The surface covered by this three-helix minibinder lay on a calponin-homology domain of human plectin. It comprised helical stretches from both ends of the domain and a neighbouring loop, mixing aromatic and aliphatic side chains with several lysines.

Target sequence: RVQKKTFTKWVNKHLIKAQRHISDLYEDLRDGHNLISLLEVLSGDSLPREKGRMRFHKLQNVQIALDYLRHRQVKLVNIRNDDIADGNPKLTLGLIWTIILHFQ

Starting binder: DHEENQRDLAILLTLFRQFLNVSEEIDALEASGSGDAKRRAREAEARRAEIIRRMVEVVNRASRRLPKGEFAQFLEDLFDEAEQ

Backbone model:
């Protein structure tokens, strides 16, 4: 519970630079858009994204973020795009923790 | 190797708790607005950065020791324990 609050604040500290905000860490990363924007802010890179609203597009956007992290040689737990798109609390926290360790 | 994994897990759980505690300290200092709070928040941020460096050292040590599948399980155990 404290983990969720702390990680939400950390994410928003960076997302404000992209003029974005999350209210619920587990719900507001599911479509991949905020995750992609977070990685763009942290890295300075530009990443593609799909603009569709269907589950396929959400899975694609999450996968784009995960593939980017693997390209940066970030060691990910076995986190799949559907884990994030479904709002899995443990795996969403694990993903954010991994991002914090890599970019801090 | 089982003892080493349990030791690393315990260290990471301790560091993770310290990370959460210092993060709450930073939030409280930033909310207080007192004249000394900004300096104390910057000092707490430095402590948090050191906690993160220590966590990275332990994670890297475990990653070098463990095959990829076992390392993935080690991290899942960490997050299971941290949720409690």
């Amino acid at each position: 519970r404290v983990q969720k609050k702390t990680f939400t604040k950390w994410v928003n500290k960076h997302l404000i630079k992209a003029q974005r905000h999350i209210s619920d860490l587990y719900e507001d990363l599911r479509d991949g858009h905020n995750l992609i924007s977070l990685l763009e802010v942290l890295s300075g890179d530009s990443l593609p994204r799909e603009k569709g609203r269907m589950r396929f597009h959400k899975l694609q956007n999450v996968q784009i973020a995960l593939d980017y992290l693997r390209h940066r040689q970030v060691k990910l737990v076995n986190i799949r795009n559907d884990d994030i798109a479904d709002g899995n609390p443990k795996l969403t926290l694990g993903l954010i923790w991994t991002i914090i360790l890599h970019f801090q | 190797d089982h003892e080493e994994n349990q030791r690393d897990l315990a260290i990471l759980l301790t560091l993770f708790r310290q990370f959460l505690n210092v993060s709450e300290e930073i939030d409280a200092l930033e909310a207080s607005g007192s004249g000394d709070a900004k300096r104390r928040a910057r000092e707490a941020e430095a402590r948090r950065a050191e906690i993160i460096r220590r966590m990275v050292e332990v994670v890297n040590r475990a990653s070098r020791r463990l095959p990829k599948g076992e390392f993935a399980q080690f991290l899942e155990d960490l997050f299971d324990e941290a949720e409690q």

All structures here were predicted, and every change in binding was computed from them rather than measured.

At the start, the binder's Phe16, Phe19 and Leu20, on helix 1, covered the target from Val2 to Phe7. Helix 2 laid Ile52, Met55 and Val56 against target Leu101, while helix 3 brought Leu75, Leu78 and Phe79 to target Trp97. Each mutant was made from the best binder so far, the incumbent, and compared with it.

## Mutant 1

The predicted affinity of the Phe79Tyr and Glu83Thr mutant came out behind that of the starting design. On helix 3, Tyr79 kept the old ring's contacts with target Lys90, Gly94 and Trp97, reached Val77 and hydrogen-bonded to Thr98. Thr83 rested on target Lys90, which glutamate had only grazed, but binder Val59 left target Trp97. Burying a hydroxyl may have cost more than its hydrogen bond repaid.

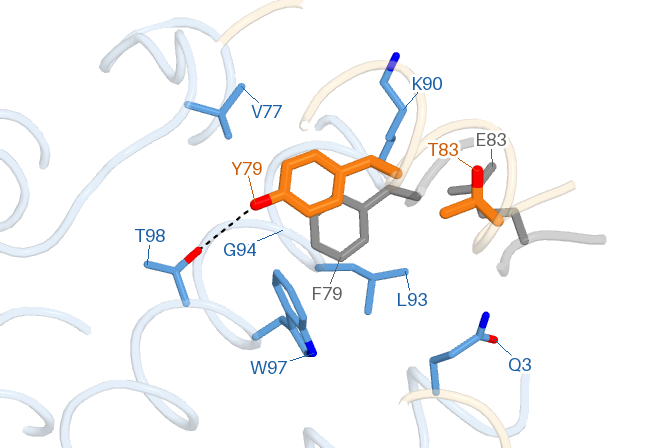
Phe79Tyr and Glu83Thr near target Lys90, Trp97 and Thr98, with old side chains gray, new ones orange and target residues blue. Throughout, dashed lines are the polar contacts of just the one model drawn; the discussion ignores those that don't recur across predictions.

## Mutant 2

Introduced together, Ser63Lys and Phe79Leu slightly compromised the modelled affinity. On helix 2, serine's hydrogen bond to target Lys75 gave way to a meeting of two positive charges. Leu79 lost the ring's contact with target Trp97 and only brushed Lys90 and Gly94. Either change could have outweighed a new hydrogen bond from binder Glu76 to target Asn78.

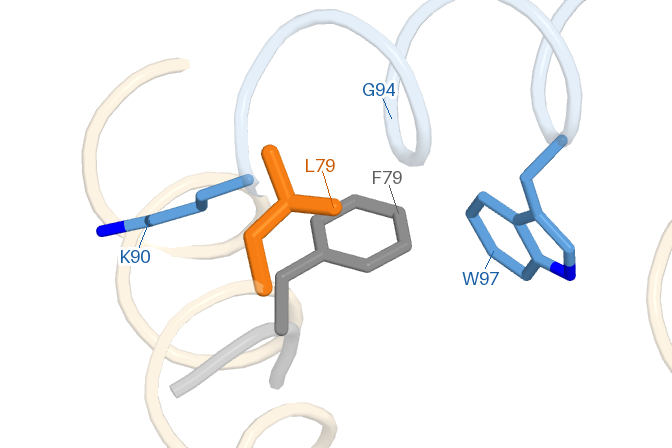
Phe79Leu beside target Lys90, Gly94 and Trp97.

## Mutant 3

With Leu20Tyr and Asp80Tyr, the binder was predicted to hold plectin more loosely. Leu20 had fitted against target Val2, Gln3 and Thr6, and Asp80 had formed a salt bridge with target Lys90. The mutant could not be placed reliably, so crowding by tyrosine and loss of the charge pair remained only possible causes.

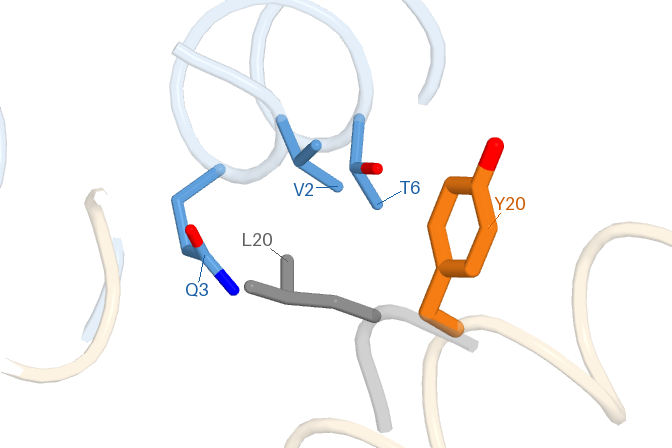
Leu20Tyr beside target Val2, Gln3 and Thr6.

## Mutant 4

Computed binding after Asp27Glu and Glu83Tyr was better than the incumbent's. On helix 1, the longer Glu27 kept the salt bridge to target Lys9 and added one to Lys5. Tyr83 settled on target Pro89 and Leu93, nonpolar side chains that suit a ring and that glutamate had hardly reached. Either edit might have helped, and both were carried forward.

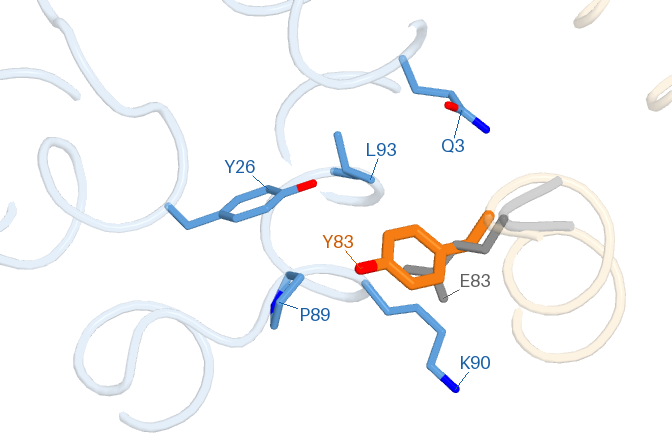
Glu83Tyr beside target Pro89, Lys90 and Leu93.

## Mutant 5

The binder bearing Glu27Asp and Leu75Arg was expected to stick less well than the incumbent. Asp27 gave up the bridge to target Lys5. Arg75 traded leucine's packing on target Val77 for hydrogen bonds to Thr98 and the Lys75 backbone, which perhaps failed to compensate for drawing a charge into largely nonpolar surroundings.

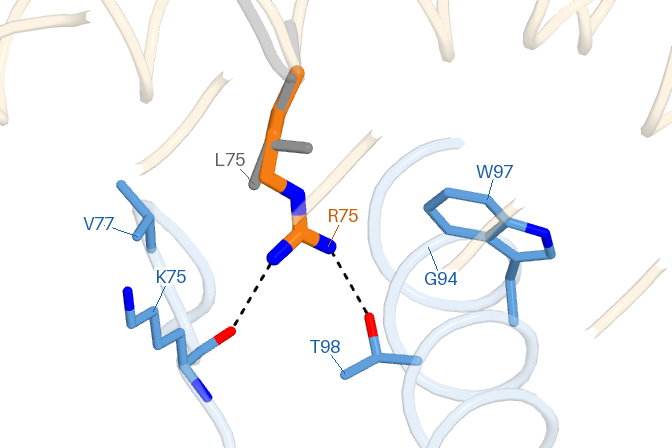
Leu75Arg among target Lys75, Val77, Trp97 and Thr98.

## Mutant 6

Introducing Lys68Glu and Tyr83Glu lowered predicted binding. Position 68 made no lasting contact with plectin in either form. Glu83 lay against target Lys90 instead of Pro89 and Leu93, and binder Glu27 lost its bridge to target Lys9. Removing the ring seemed the likelier cause, although a charge reversal can act without direct contact.

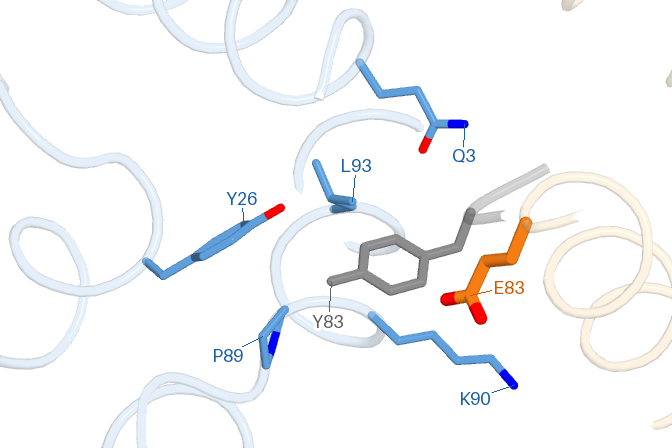
Tyr83Glu beside target Pro89, Lys90 and Leu93.

## Mutant 7

Set against the incumbent, the Ala72Met and Glu76Leu mutant fell behind in computed affinity. On helix 3, Ala72 had sat against target Val77, which methionine only skimmed. Leu76 took up that contact, replacing a glutamate at the margin of target Asn78 and Lys90. Binder Phe19 and Ser23 also left target Thr6, suggesting that the added nonpolar bulk shifted the fit.

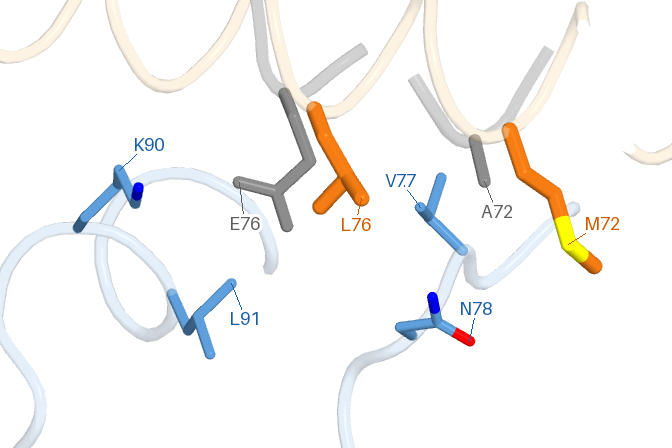
Ala72Met and Glu76Leu near target Val77, Asn78 and Lys90.

## Mutant 8

Phe19Gln and Ala72Ile severely compromised the predicted affinity. Phe19 had covered target Thr6 and Phe7, and Ala72 had touched target Val77. No dependable arrangement emerged for the mutant. Losing an aromatic contact or forcing a branched side chain into alanine's place could each have been responsible.

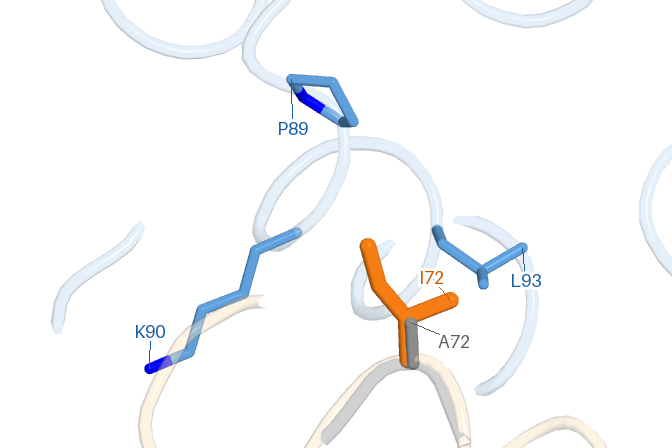
Ala72Ile near target Pro89, Lys90 and Leu93, with the old binder laid onto the new pose.

## Mutant 9

Once Val56Trp and Tyr83Glu were made, the modelled binder bound more loosely. On helix 2, Trp56 met target Leu101 as valine had, finding no new partner for its bulk. Glu83 exchanged the ring's packing on target Pro89 and Leu93 for a salt bridge to Arg1, possibly a poor trade in this setting.

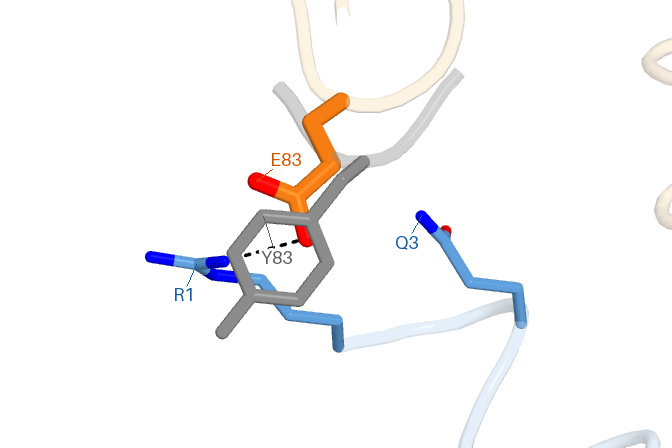
Tyr83Glu near target Arg1 and Gln3, with the old binder superimposed on the new pose.

## Mutant 10

Predicted binding after Glu27Asp and Leu78Phe was far better than the incumbent's. Asp27 kept the bridge to target Lys9 but lost that to Lys5. Phe78 lay against target Trp97, as leucine had, and binder Leu12 now joined it there. Pairing an aromatic ring with the broad indole was the more plausible source of the gain, though it was not tested alone. This mutant became the incumbent, retaining Tyr83.

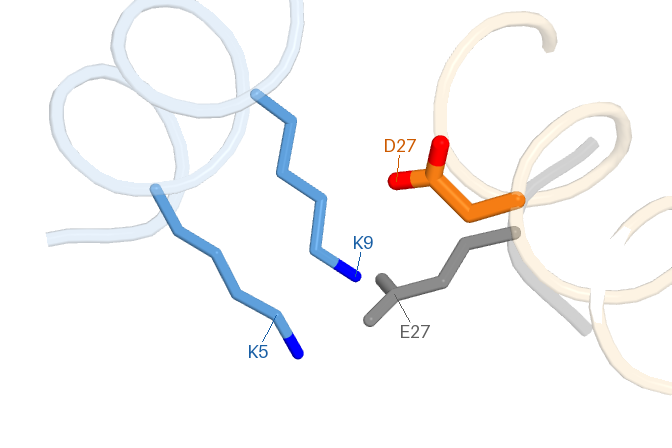
Glu27Asp beside target Lys5 and Lys9.

## Mutant 11

The binder bearing Ser23Asp and Tyr83Glu was predicted to stick worse than the incumbent. Where serine had scarcely reached target Thr6, Asp23 hydrogen-bonded to it and bridged to Lys9. However, Tyr83 had by now spanned target Gln3, Phe7, Lys90 and Leu93, and glutamate kept only Lys90. Binder Phe19, Ile52 and Phe71 also lost nonpolar contacts, which the polar gains apparently did not replace.

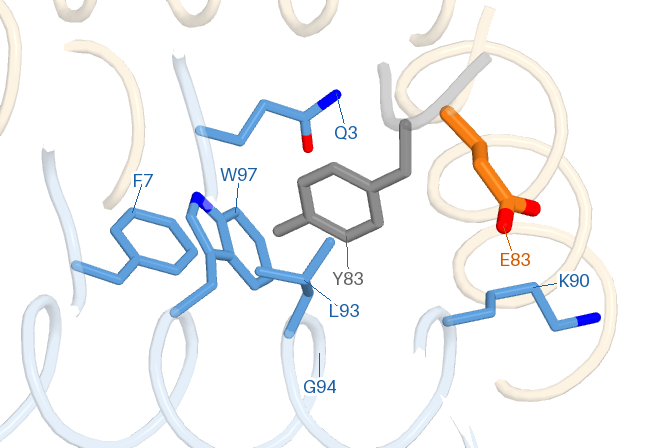
Tyr83Glu among target Gln3, Phe7, Lys90 and Leu93.

## Mutant 12

Introducing Phe79Leu and Tyr83Glu raised computed binding. Leu79 released target Trp97, kept Lys90 and Gly94, and gained Val77. Glu83 preserved tyrosine's packing on target Lys90 and Leu93 and made a backbone hydrogen bond with Gln3. Both edits had appeared in losing mutants, but with Phe78 on the target's tryptophan, a smaller neighbour may have let helix 3 seat better. Both were kept.

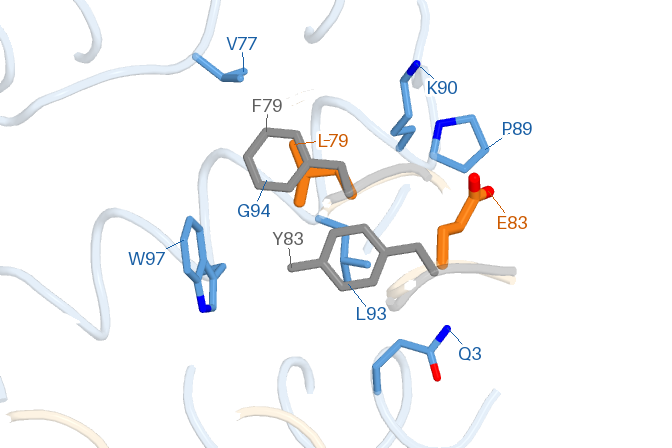
Phe79Leu and Tyr83Glu among target Gln3, Val77, Lys90, Leu93 and Trp97.

## Mutant 13

The modelled affinity of the Leu75Arg and Leu79Phe mutant came out far behind. Arg75 again hydrogen-bonded to target Thr98, keeping leucine's contact with Val77 but losing Trp97. Phe79 regained target Trp97 at the expense of Val77 and Lys90, while binder Val59 slipped off the tryptophan. Another setback involving Arg75 suggested that this site preferred a nonpolar residue.

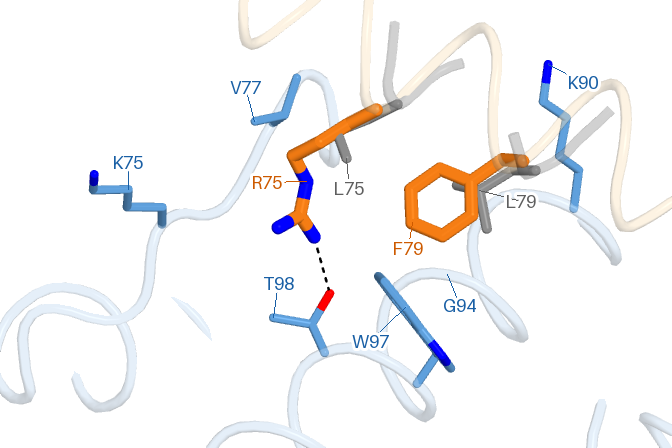
Leu75Arg and Leu79Phe near target Val77, Trp97 and Thr98.

## Mutant 14

With Ser63Lys and Ala72Val, predicted affinity was roughly conserved, and the incumbent stayed. Lys63 leaned on target Lys75 as serine had, and Val72, like alanine, only grazed target Val77 and Asn78. Unlike in mutant 2, Ser63 had no hydrogen bond to lose, which may have eased its replacement.

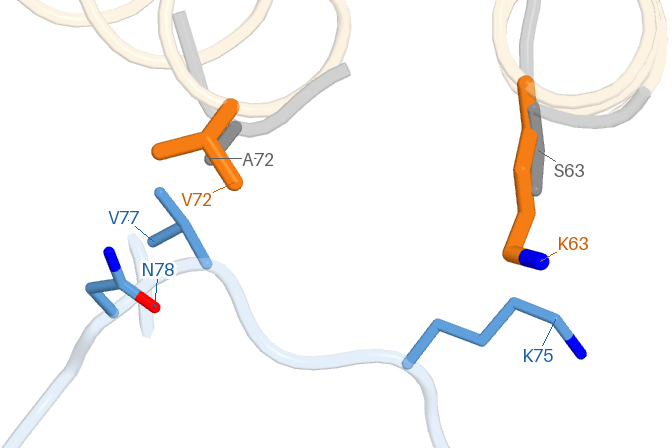
Ser63Lys and Ala72Val beside target Lys75, Val77 and Asn78.

## Mutant 15

Carrying Leu20Gln and Leu79Asp, the binder was expected to bind far more loosely. Leu20 had covered target Val2, Gln3 and Thr6, and Leu79 target Val77, Lys90 and Gly94. The new complex was too uncertain to interpret, but polar replacements plausibly undermined both patches.

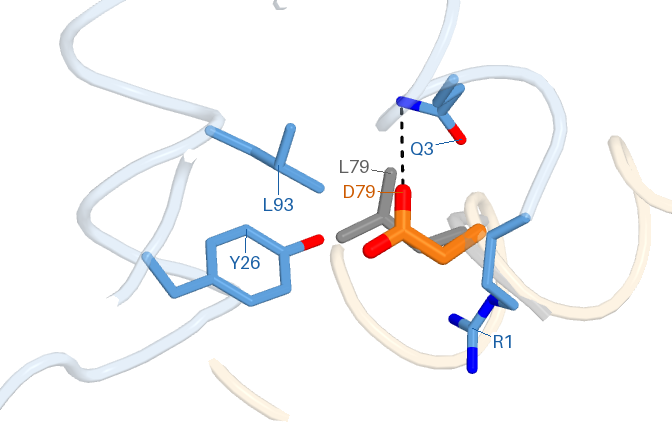
Leu79Asp near target Arg1, Gln3, Tyr26 and Leu93, with the old binder overlaid on the new pose.

## Mutant 16

Computed binding after Ala49Lys and Phe78Leu was far worse than the incumbent's. Position 49, on helix 2, remained at the fringe of target Gln104. Leu78 still touched target Trp97, but binder Leu12 no longer did. This mirrored mutant 10 and strengthened the inference that the ring mattered, without excluding a cost from Lys49.

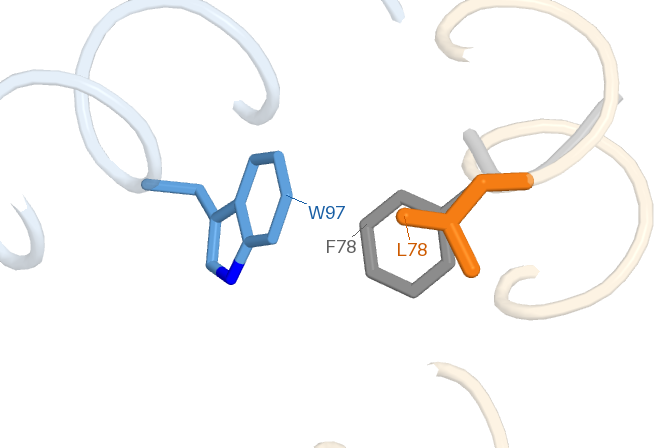
Phe78Leu beside target Trp97.

## Mutant 17

The binder bearing Phe71Trp and Ala82His was predicted to stick far less well. On helix 3, Phe71 had rested on target Lys75, and Ala82 had made a backbone hydrogen bond with target Gln3. The larger replacements may not have fitted, but no trustworthy structure was available to show it.

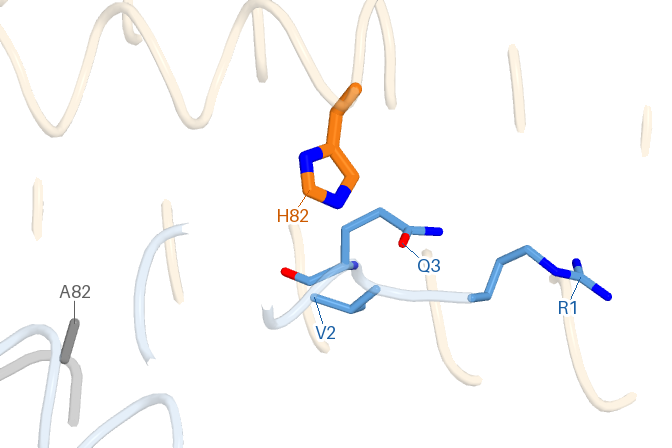
Ala82His near target Arg1, Val2 and Gln3, with the old binder laid onto the new pose.

## Mutant 18

Introducing Ser23Leu and Leu79Asp sharply lowered predicted binding. Ser23 had made only glancing contact with target Thr6, whereas Leu79 had nestled against target Val77, Lys90 and Gly94. As in mutant 15, the binder's placement became uncertain, casting suspicion on the shared aspartate, whose charge would be costly to bury.

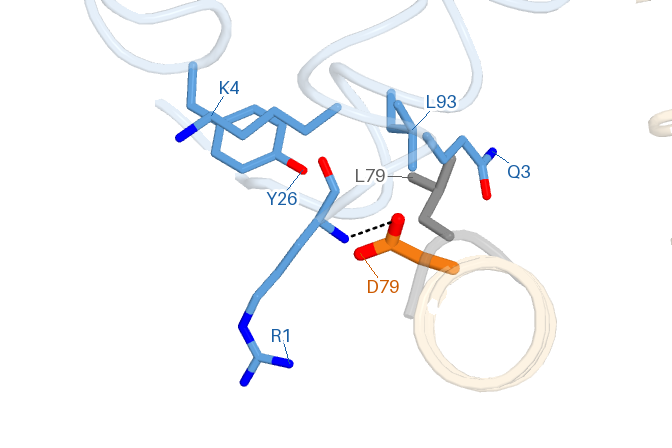
Leu79Asp near target Gln3, Lys4, Tyr26 and Leu93, with the old binder superimposed on the new pose.

## What the predictions favored

The best design was mutant 12: DHEENQRDLAILLTLFRQFLNVSEEIDALEASGSGDAKRRAREAEARRAEIIRRMVEVVNRASRRLPKGEFAQFLEDFLDEAEQ

It differed from the start only by Leu78Phe and Phe79Leu, yet its predicted binding was far better, and its interface was modelled with confidence.

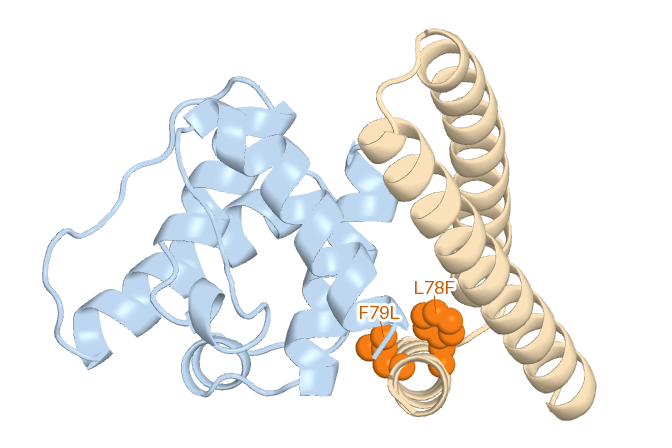
The whole final complex, with plectin pale blue, the binder pale orange, and Leu78Phe and Phe79Leu as orange spheres.

The predictions favored a nonpolar enclosure for target Trp97, built from binder Leu12, Phe16, Val59, Leu75 and an aromatic ring at 78. With that ring present, they preferred leucine at 79 paired with glutamate at 83, whereas designs with Phe79 had fared better with Tyr83. Binder Phe19 and Leu20 supplied hydrophobic cover for the target's first helix, as Ile52, Met55 and Val56 did for target Leu101. Around this core, binder acids faced target Lys9, Lys13 and Lys90.

Because edits came in pairs, individual preferences remained inferences. The predictions argued against charge at binder positions 75 and 79, glutamine at 19 and 20, and enlarging 71 and 82 together. They also weighed against giving up nonpolar packing merely to add a hydrogen bond or salt bridge.